# Mutating an antibody Fv against a Streptomyces FAD-binding protein

The target was an FAD-binding FR-type domain-containing protein from Streptomyces, and the sequence used may represent just one domain of it. The binding site spanned several strands and the neighbouring proline-containing loops.

Target sequence: MTMTPAEAPSPEVQIVQVDATGTALLAVVVRCLATTRLGARFRCSSPDGQAVDLVLAEIRRYPQVPVDEVDPPHGARLVLTGAGADDLHFKPGDVLRGTNPTP

Starting antibody Fv: VH: QVQLQQSGPRLVRPSQTLSLTCAISGDSVSNDDDVWSWIRQSPSRGLEWLGRTFYMKRWINDYAVSVKSRITVNPDTSRNQFTLQLNSVTPEDTALYYCARADIRISLTYEVYDYWGQGTLVTVSS VL: QSALTQPASVSGSPGQSITISCTGTSSDVEKFYGVSWYQQHPDKAPKVLLYEVSKRASGVSSRFSGSKSGNTASLTISGLQAEDQADYHCSSSTRSRLVVFGGGTKLTVL

Modelled complex:
């Protein structure tokens, strides 16, 4: 299987609430703007220029149901892990755009 | 105060297209906190969700598997309404049709229909 | 698509408590965390009572309560009143995030 941009939808979520930040962990409640799958990668730069590279490690639908994806218009609680998790000062309204994993 | 006002024909012949309109006041069809659905009710099947339309950076539609090949739900931002089209109807499509709103601020994860239209009884017969 | 099963009818006397069940397949637990309940009087549109199993919609009496055990959700109406005579519908979502309704329960108040 070859991955191309046309075969993988671009995940996109908007933060509703930040539940936790740690050295390599970000837990957020989001509304889904485009299909977002477990293992999705989110890259951005912090205001300080730090590279941020996070992997979606967990998706839970309210109240605590583990699922493999979230789709518009609904939301979920996400746990992301990776470099720069605590560097960005994420806040409600921020949008994360990334890349879903290849099947 | 949100109100949903339905309109459309009440008698449709088999094989024709059923078309209904839901006009919205007190809210915008393009409000990205809202999801707009069509739901029908018959004595034999009870309430049956048909599909939805909503704006979340773009217009998105989802349809029930049972009608997916025949249904279209369209927003109309200029008239602040949304429509149902159901093609190739049979007498089994005879039902009371409702439009309904779900506000994601009530439940971010699940649809909760807090406002309903008044209902339109559509009979499909020769 | 999974079905939600409700009893066709239940009855009770004024002042009593009654419970209406909504049962789904055990393989789709997500449906039962998002269970909603709707009351429908004759010739009226449904009106939401509860959502997310047990949360009451705005303006809904505390006589209406909801719970879940396994693959069965329950609506309980305490202090039954004549105006509670209506049809009651449960709803949930599928894994593909579509909406399904139960077959409905007719409540008769003696």
């Amino acid at each position: 299987m070859t991955m191309t941009p046309a075969e993988a939808p671009s995940p996109e979520v908007q933060i509703v609430q930040v539940d936790a930040t740690g050295t390599a962990l970000l837990a957020v409640v989001v509304r889904c703007l485009a299909t977002t799958r477990l293992g999705a990668r989110f890259r951005c730069s912090s205001p300080d220029g730090q590279a941020v590279d996070l992997v979606l490690a967990e998706i839970r639908r309210y109240p605590q149901v583990p699922v493999d994806e979230v789709d518009p218009p609904h939301g979920a609680r996400l746990v992301l892990t990776g470099a720069g998790a605590d560097d960005l000062h994420f806040k409600p309204g921020d949008v994360l755009r990334g890349t879903n994993p290849t099947p | 105060q949100v109100q949903l006002q339905q309109s459309g024909p009440r008698l449709v012949r088999p094989s024709q297209t059923l078309s209904l309109t839901c006009a919205i006041s007190g809210d915008s069809v393009s409000n990205d906190d809202d999801v707009w659905s069509w739901i029908r009710q018959s004595p034999s099947r009870g309430l049956e969700w048909l599909g939805r339309t909503f704006y979340m950076k773009r217009w998105i539609n989802d349809y029930a598997v049972s009608v997916k090949s025949r249904i279209t739900v369209n927003p109309d931002t200029s008239r602040n309404q949304f429509t149902l089209q159901l093609n190739s109807v049979t007498p089994e499509d005879t039902a009371l049709y409702y439009c309904a709103r779900a506000d994601i601020r009530i439940s971010l994860t699940y649809e909760v229909y807090d406002y309903w239209g008044q209902g339109t009884l559509v009979t499909v017969s020769s | 698509q999974s079905a939600l099963t409700q009893p066709a009818s239940v009855s009770g006397s004024p002042g009593q408590s009654i419970t209406i069940s909504c049962t789904g397949t055990s393989s789709d637990v997500e449906k039962f965390y998002g269970v909603s309940w709707y009351q429908q009087h004759p010739d009226k549109a449904p009106k939401v009572l509860l959502y997310e199993v047990s949360k009451r919609a705005s303006g809904v009496s505390s006589r209406f309560s909801g719970s879940k055990s396994g693959n069965t959700a329950s609506l309980t109406i305490s202090g039954l009143q004549a105006e509670d005579q209506a049809d009651y519908h449960c709803s949930s979502s599928t894994r593909s995030r579509l909406v399904v309704f139960g077959g409905g329960t007719k409540l008769t108040v003696l």

Binder residues carry the prefix H: for the heavy chain or L: for the light chain, and target residues have no prefix. Numbering is sequential along each chain and follows no antibody scheme. All structures and changes in binding described here were computed, not measured.

In the starting model, CDR-H2 lay against L33, P72 and P73, while CDR-H3 reached V16, R31, R61, Y62 and G75. The light chain met residues between R61 and D71. Each mutant was built from and compared with the baseline, meaning the best design up to that point.

## L:R97S

L:R97S was predicted to be neutral, so the baseline stayed the same. This CDR-L3 arginine had formed salt bridges with E69 and D71, whereas serine only grazed R61 and H74. Elsewhere, L:K31 gained contact with V65. The bridges may have been worth little, as is common when charged groups can interact with water instead.

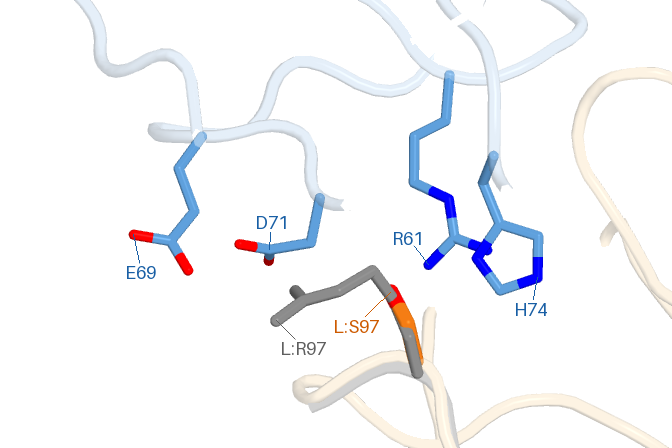
L:R97S near R61, E69, D71 and H74, with the old side chain in gray, the new one in orange and target residues in blue. The close-ups each come from a single predicted structure, whose polar contacts are dashed; some don't hold up in repeat predictions, and the text doesn't count them.

## H:E111K

The charge reversal H:E111K was predicted to be strongly deleterious. The CDR-H3 glutamate had only brushed P73 and H74, yet the lysine mutant could not be placed reliably on the target. Such light contacts do not explain the loss, though the acid may have helped to organize the binder's own loops.

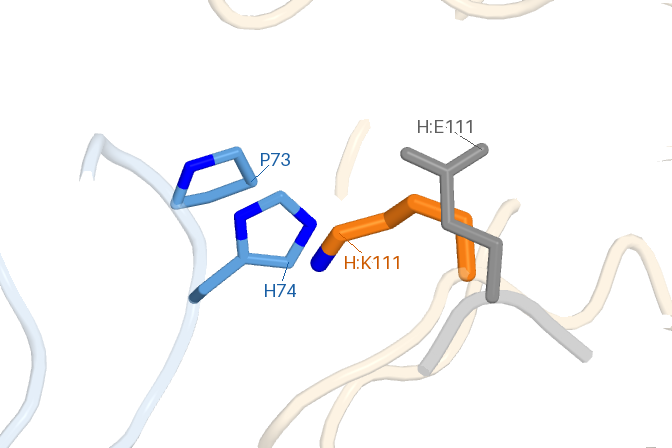
H:E111K beside target residues P73 and H74.

## H:M56G/H:L108I

The double mutant H:M56G/H:L108I was predicted to bind much worse. H:M56 in CDR-H2 had rested on L33, P72 and P73. H:L108 in CDR-H3 had lain against V16, R31 and G75, with a main-chain hydrogen bond to G75. No dependable pose emerged. Glycine removes a packing surface and isoleucine branches close to the backbone, so either could have been responsible.

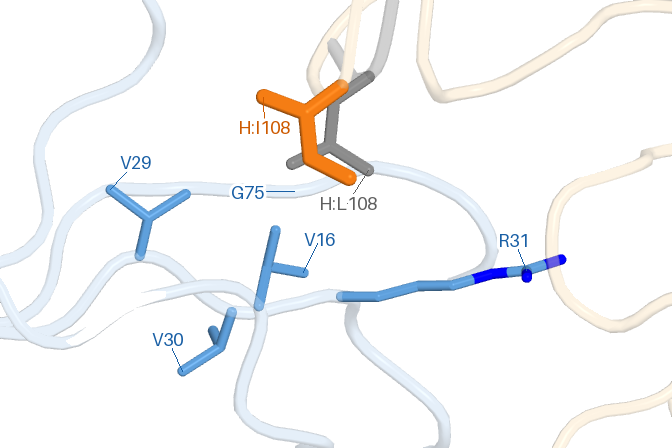
H:L108I with target residues V16, V29, V30, R31 and G75.

## H:M56H/H:Y110G

Together, H:M56H/H:Y110G were predicted to be neutral and were not kept. Tyrosine in CDR-H3 had hydrogen-bonded to the Y62 backbone, while glycine scarcely reached that residue. H:H56 left the methionine's L33, P72 and P73 patch to contact V65 and hydrogen-bond to R61. The binder had adopted a different pose, so the similar outcome did not show that the old contacts were dispensable.

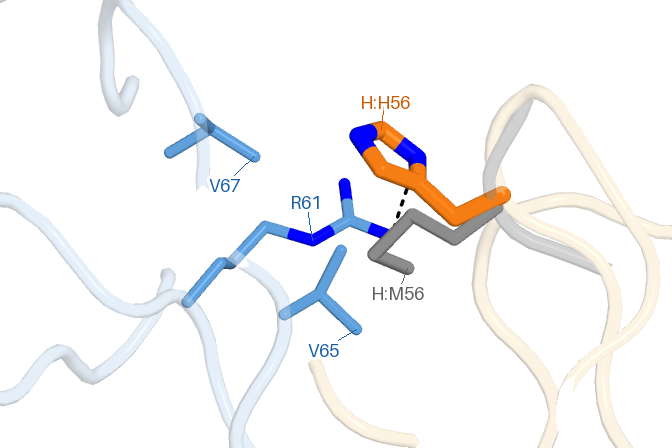
H:M56H near R61, V65 and V67, with the old binder laid onto the new pose.

## H:R52E

Predicted binding was worse with H:R52E. The CDR-H2 arginine had made only glancing contact with H74, and glutamate held no consistent contact with the target. Little direct interaction was lost, so the cost may have come from altered charge or support among the binder's loops.

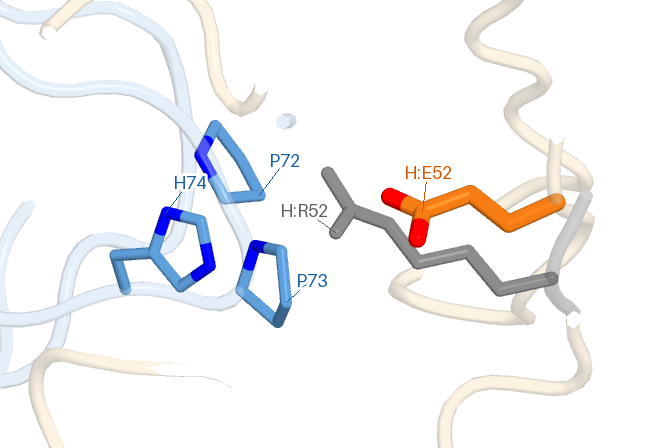
H:R52E near target residues P72, P73 and H74.

## H:M56Y/H:E111I

H:M56Y/H:E111I was predicted to be highly deleterious. A rigid ring replaced the flexible methionine on L33, P72 and P73, and a hydrophobic side chain replaced the acid near H74. The model gave no trustworthy arrangement. The result echoed the earlier loss of H:E111, but the tyrosine could also have contributed.

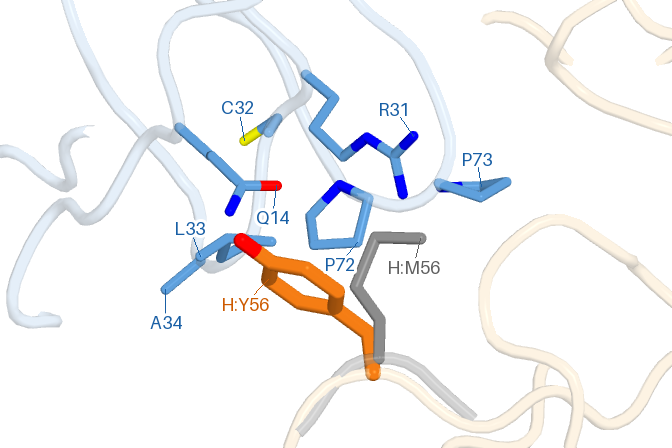
H:M56Y near R31, L33, P72 and P73, with the mutant laid onto the earlier design's pose.

## H:Y110P/L:E30R

Much worse binding was predicted for H:Y110P/L:E30R. In the baseline, H:Y110 bonded to the Y62 backbone and L:E30 in CDR-L1 lay against R61. The mutant had no reliable pose. Proline may have distorted CDR-H3, and the new arginine may have repelled R61, but the pair could not separate these effects.

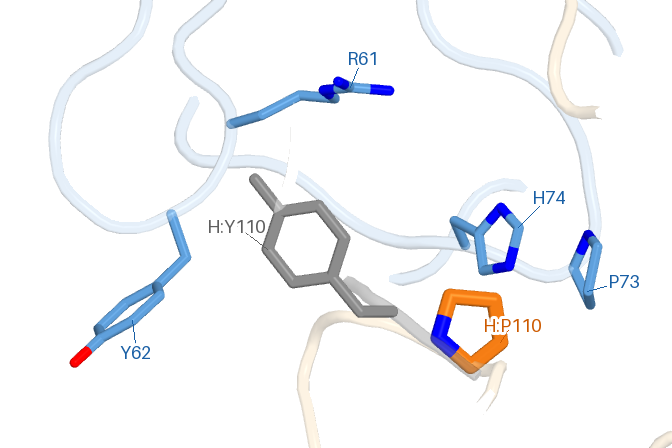
H:Y110P near R61, Y62, P73 and H74, with the mutant laid onto the earlier design's pose.

## H:Y110H

H:Y110H was predicted to be beneficial and became the baseline. Histidine gave up the tyrosine's hydrogen bond to Y62 and only skimmed R61, Y62 and H74. Its neighbour H:T109 gained a backbone hydrogen bond to R61, while L:Y33 lost contact with P63. The smaller ring may have let CDR-H3 settle more favorably, since its own contacts did not account for the gain.

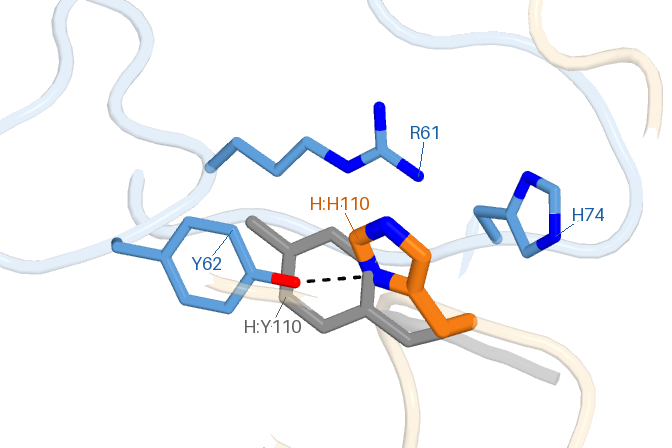
H:Y110H among target residues R61, Y62 and H74.

## H:F54I

The mutation H:F54I was predicted to be severely deleterious. Phenylalanine in CDR-H2 had covered P72 and P73, and with isoleucine the binder's placement became uncertain. Proline rings pack well against aromatic faces, which suggests that a branched aliphatic group was a poor substitute despite being hydrophobic.

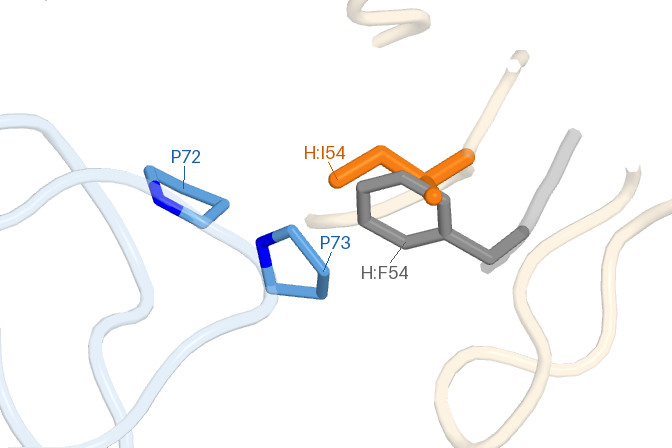
H:F54I beside target residues P72 and P73.

## H:L108F

With H:L108F, the Fv was predicted to bind worse. In this baseline, the leucine's steady interaction was its main-chain hydrogen bond to G75. Phenylalanine kept that bond and added packing against V16 and G75. The extra contact did not explain the decline, but the ring may have fitted this strand surface awkwardly.

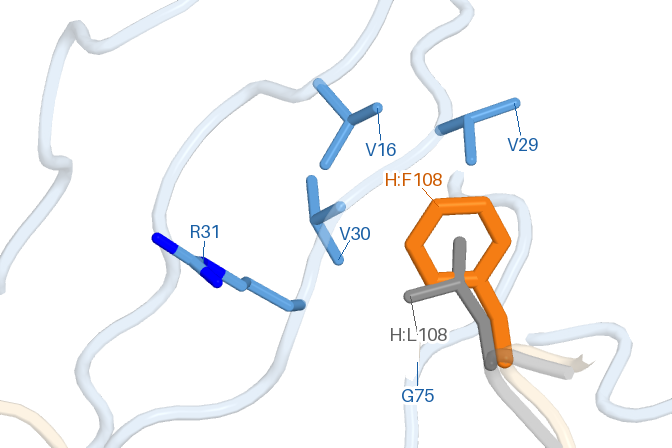
H:L108F with target residues V16, V29, V30, R31 and G75.

## H:L108Q/L:R97M

The pair H:L108Q/L:R97M was predicted to be strongly deleterious. Glutamine put a polar side chain on the residue bonded to G75, while methionine removed a positive charge that now sat against R61. No convincing pose was found. Any relief of repulsion was apparently outweighed, though neither mutation could be blamed alone.

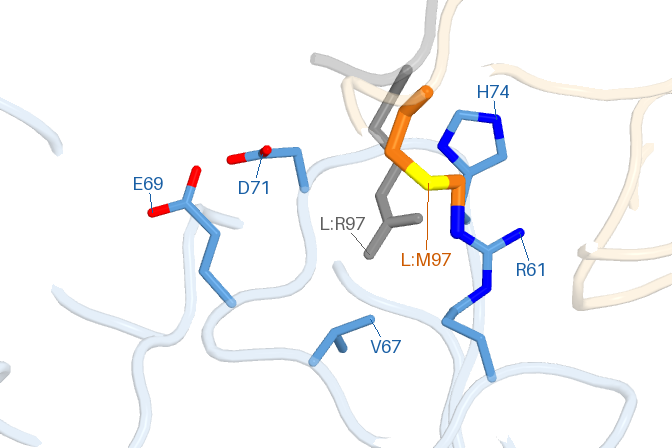
L:R97M near target residues R61, V67, E69, D71 and H74.

## H:R52Y/H:I104P

H:R52Y/H:I104P was predicted to bind far worse. H:R52 had lightly touched P73 and H74, and H:I104 in CDR-H3 had leaned on R31. The mutant could not be positioned with confidence. Losing the arginine, losing the isoleucine's packing and constraining the loop with proline were all plausible causes.

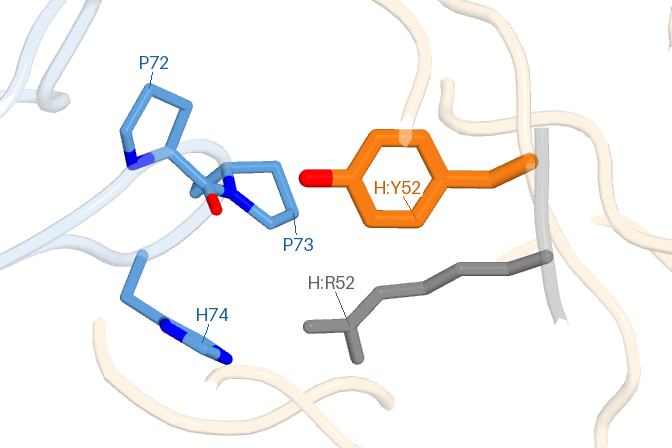
H:R52Y near target residues P72, P73 and H74.

## H:F54W

Enlarging the ring with H:F54W was predicted to be highly deleterious. The binder changed pose, and tryptophan lay on Y62, P63 and V65 instead of P72 and P73. Taken with the isoleucine result, this suggested that the proline pair suited the particular size and shape of phenylalanine.

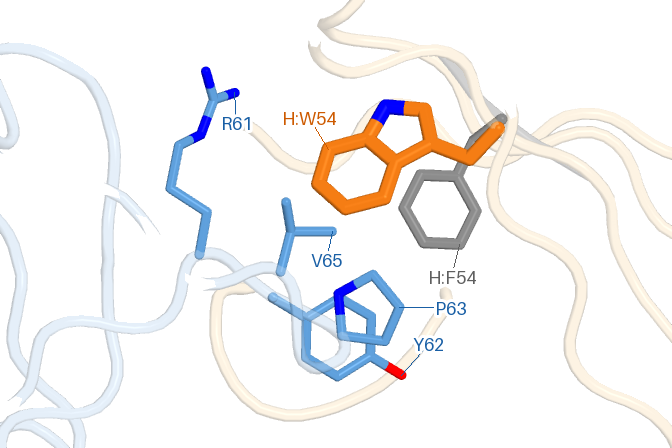
H:F54W near R61, Y62, P63 and V65, with the old binder laid onto the new pose.

## H:R52F

Far worse binding was predicted for H:R52F. Phenylalanine sat against P72 and P73, where arginine had only skirted P73 and H74. Around it, H:M56 traded P73 for R31, H:K57 lost packing on E12 and L33, H:R58 gained a salt bridge to E12, and H:I60 reached L33. Every mutant lacking H:R52 had fared poorly, so the arginine may have helped hold CDR-H2 in position.

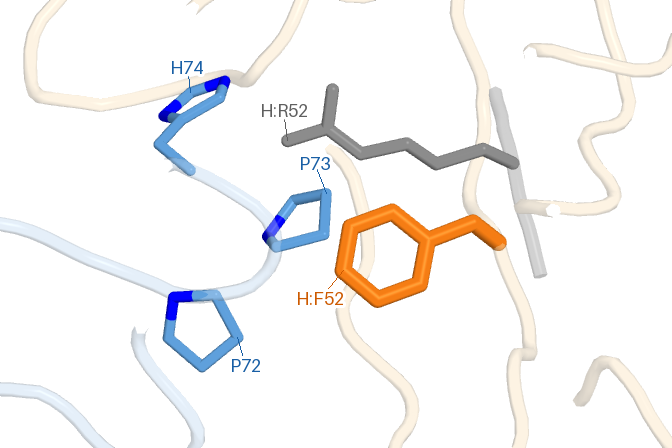
H:R52F beside target residues P72, P73 and H74.

## H:I60V/H:L108H

In combination, H:I60V/H:L108H were predicted to be severely deleterious. The shorter valine in CDR-H2 lost the isoleucine's contact with P72, and H:K57 came away from L33. Histidine kept the main-chain bond to G75 and touched V16. Thinner packing at P72, a polar ring beside V16, or both could have carried the cost.

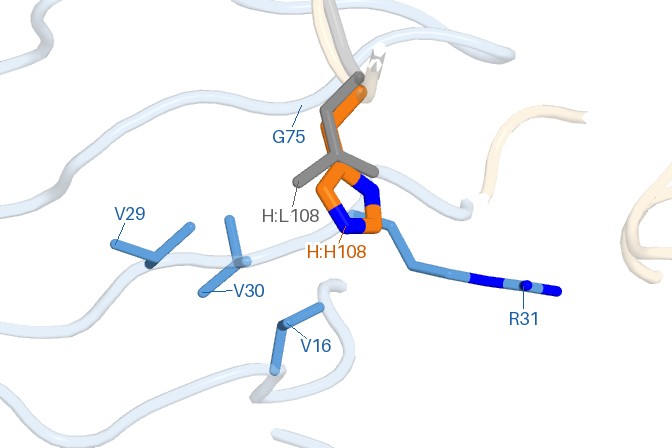
H:L108H with target residues V16, V29, V30, R31 and G75.

## L:F32L

The L:F32L mutant was predicted to bind better, and the mutation joined H:Y110H in the baseline. The CDR-L1 phenylalanine had no persistent target contact, and leucine only just reached Y62 and P63. H:L108 regained packing on R31, and L:R95 formed a backbone hydrogen bond to R61 as H:T109 lost its own. The benefit was probably indirect, arising from a small adjustment of neighbouring loops.

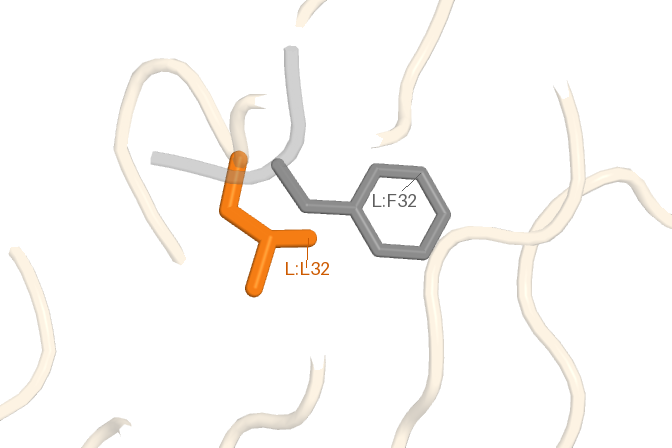
L:F32L, with no target residue close enough to be drawn.

## H:R58M

H:R58M was predicted to be strongly deleterious. The CDR-H2 arginine had rested against P9, whereas methionine found no lasting partner and the binder took a different pose. The P9 contact alone hardly explained so large an effect. A positive charge in the neighbourhood of E12 may have helped orient the loop.

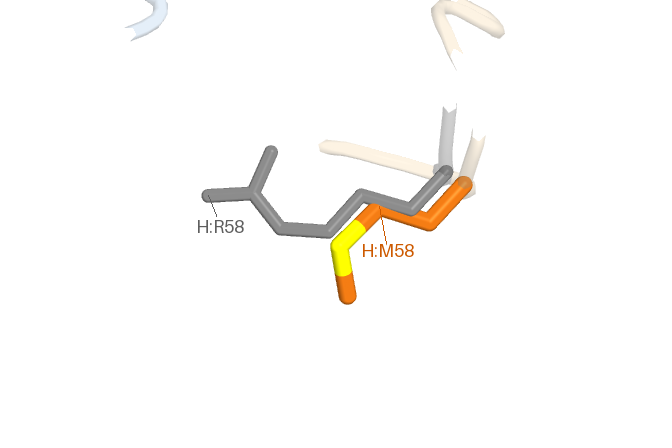
H:R58M, with the old binder laid onto the new pose and no target residue close enough to be drawn.

## H:T109W/L:R97S

H:T109W/L:R97S was predicted to be beneficial, and both mutations entered the baseline. Threonine in CDR-H3 had contacted only Y62, while tryptophan also spread across the strand residues V29, G75, A76 and R77. Serine gave up the arginine's bonds to E69 and D71, removed its like charge near R61, and hydrogen-bonded to H74.

Elsewhere, H:R58 gained a salt bridge to E12 and a hydrogen bond to the L33 backbone, and H:L108 settled onto G75. H:D32 lost a salt bridge with R31, and H:M56 left P72. The broad indole contact offered an appealing explanation, as L:R97S alone had been neutral. That test used an earlier baseline, however, so the gain could only be assigned to the pair.

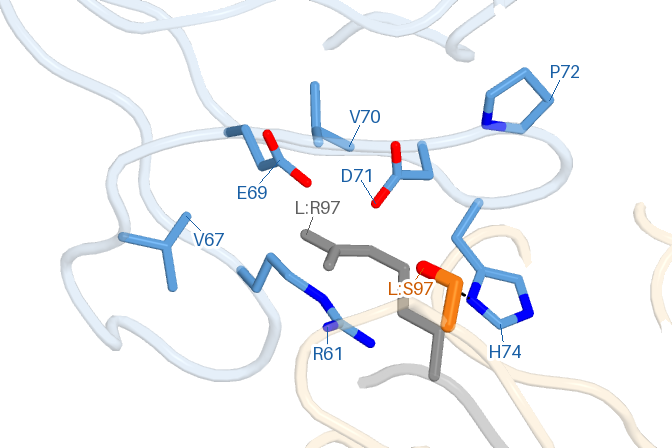
L:R97S near target residues R61, E69, D71 and H74.

## The design carrying H:T109W/H:Y110H/L:F32L/L:R97S

The best design overall combined these four mutations. It was predicted to bind far better than the starting Fv, and its interface was modelled with confidence.

Final sequence: VH: QVQLQQSGPRLVRPSQTLSLTCAISGDSVSNDDDVWSWIRQSPSRGLEWLGRTFYMKRWINDYAVSVKSRITVNPDTSRNQFTLQLNSVTPEDTALYYCARADIRISLWHEVYDYWGQGTLVTVSS VL: QSALTQPASVSGSPGQSITISCTGTSSDVEKLYGVSWYQQHPDKAPKVLLYEVSKRASGVSSRFSGSKSGNTASLTISGLQAEDQADYHCSSSTRSSLVVFGGGTKLTVL

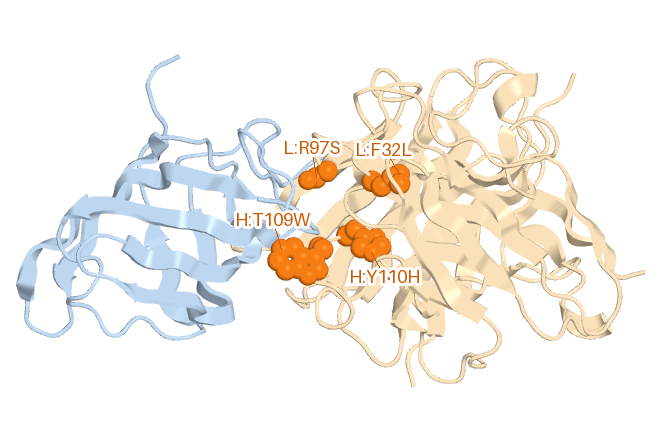
The whole final complex, with the target in pale blue, the binder in pale orange and side chains that differ from the start as orange spheres.

## What this target wants from a binder

The predictions favored a closely fitted hydrophobic cover over P72 and P73, centred on H:F54 and flanked by H:V35, H:M56 and H:I60. On the strands, they favored leucine at H:108, with its backbone bonded to G75, and tryptophan at H:109, which was tested only alongside serine at L:97.

Complementary charges bordered this core, with H:D33 facing R31 and both H:K57 and H:R58 facing E12. Around R61, the preferred design offered hydrogen bonds from L:S93, L:T94 and L:R95, while H74 bonded to H:E111 and L:S97. Near Y62, the models preferred histidine at H:110 and leucine at L:32 to the larger original side chains.

The predictions argued against isoleucine or tryptophan at H:54, phenylalanine at H:108, and a positive charge at H:111. Prolines in CDR-H3 also looked risky, although they appeared only in double mutants. Finally, the models favored keeping the arginines H:R52 and H:R58, whose replacement was costly even when their direct contacts with the target looked minor.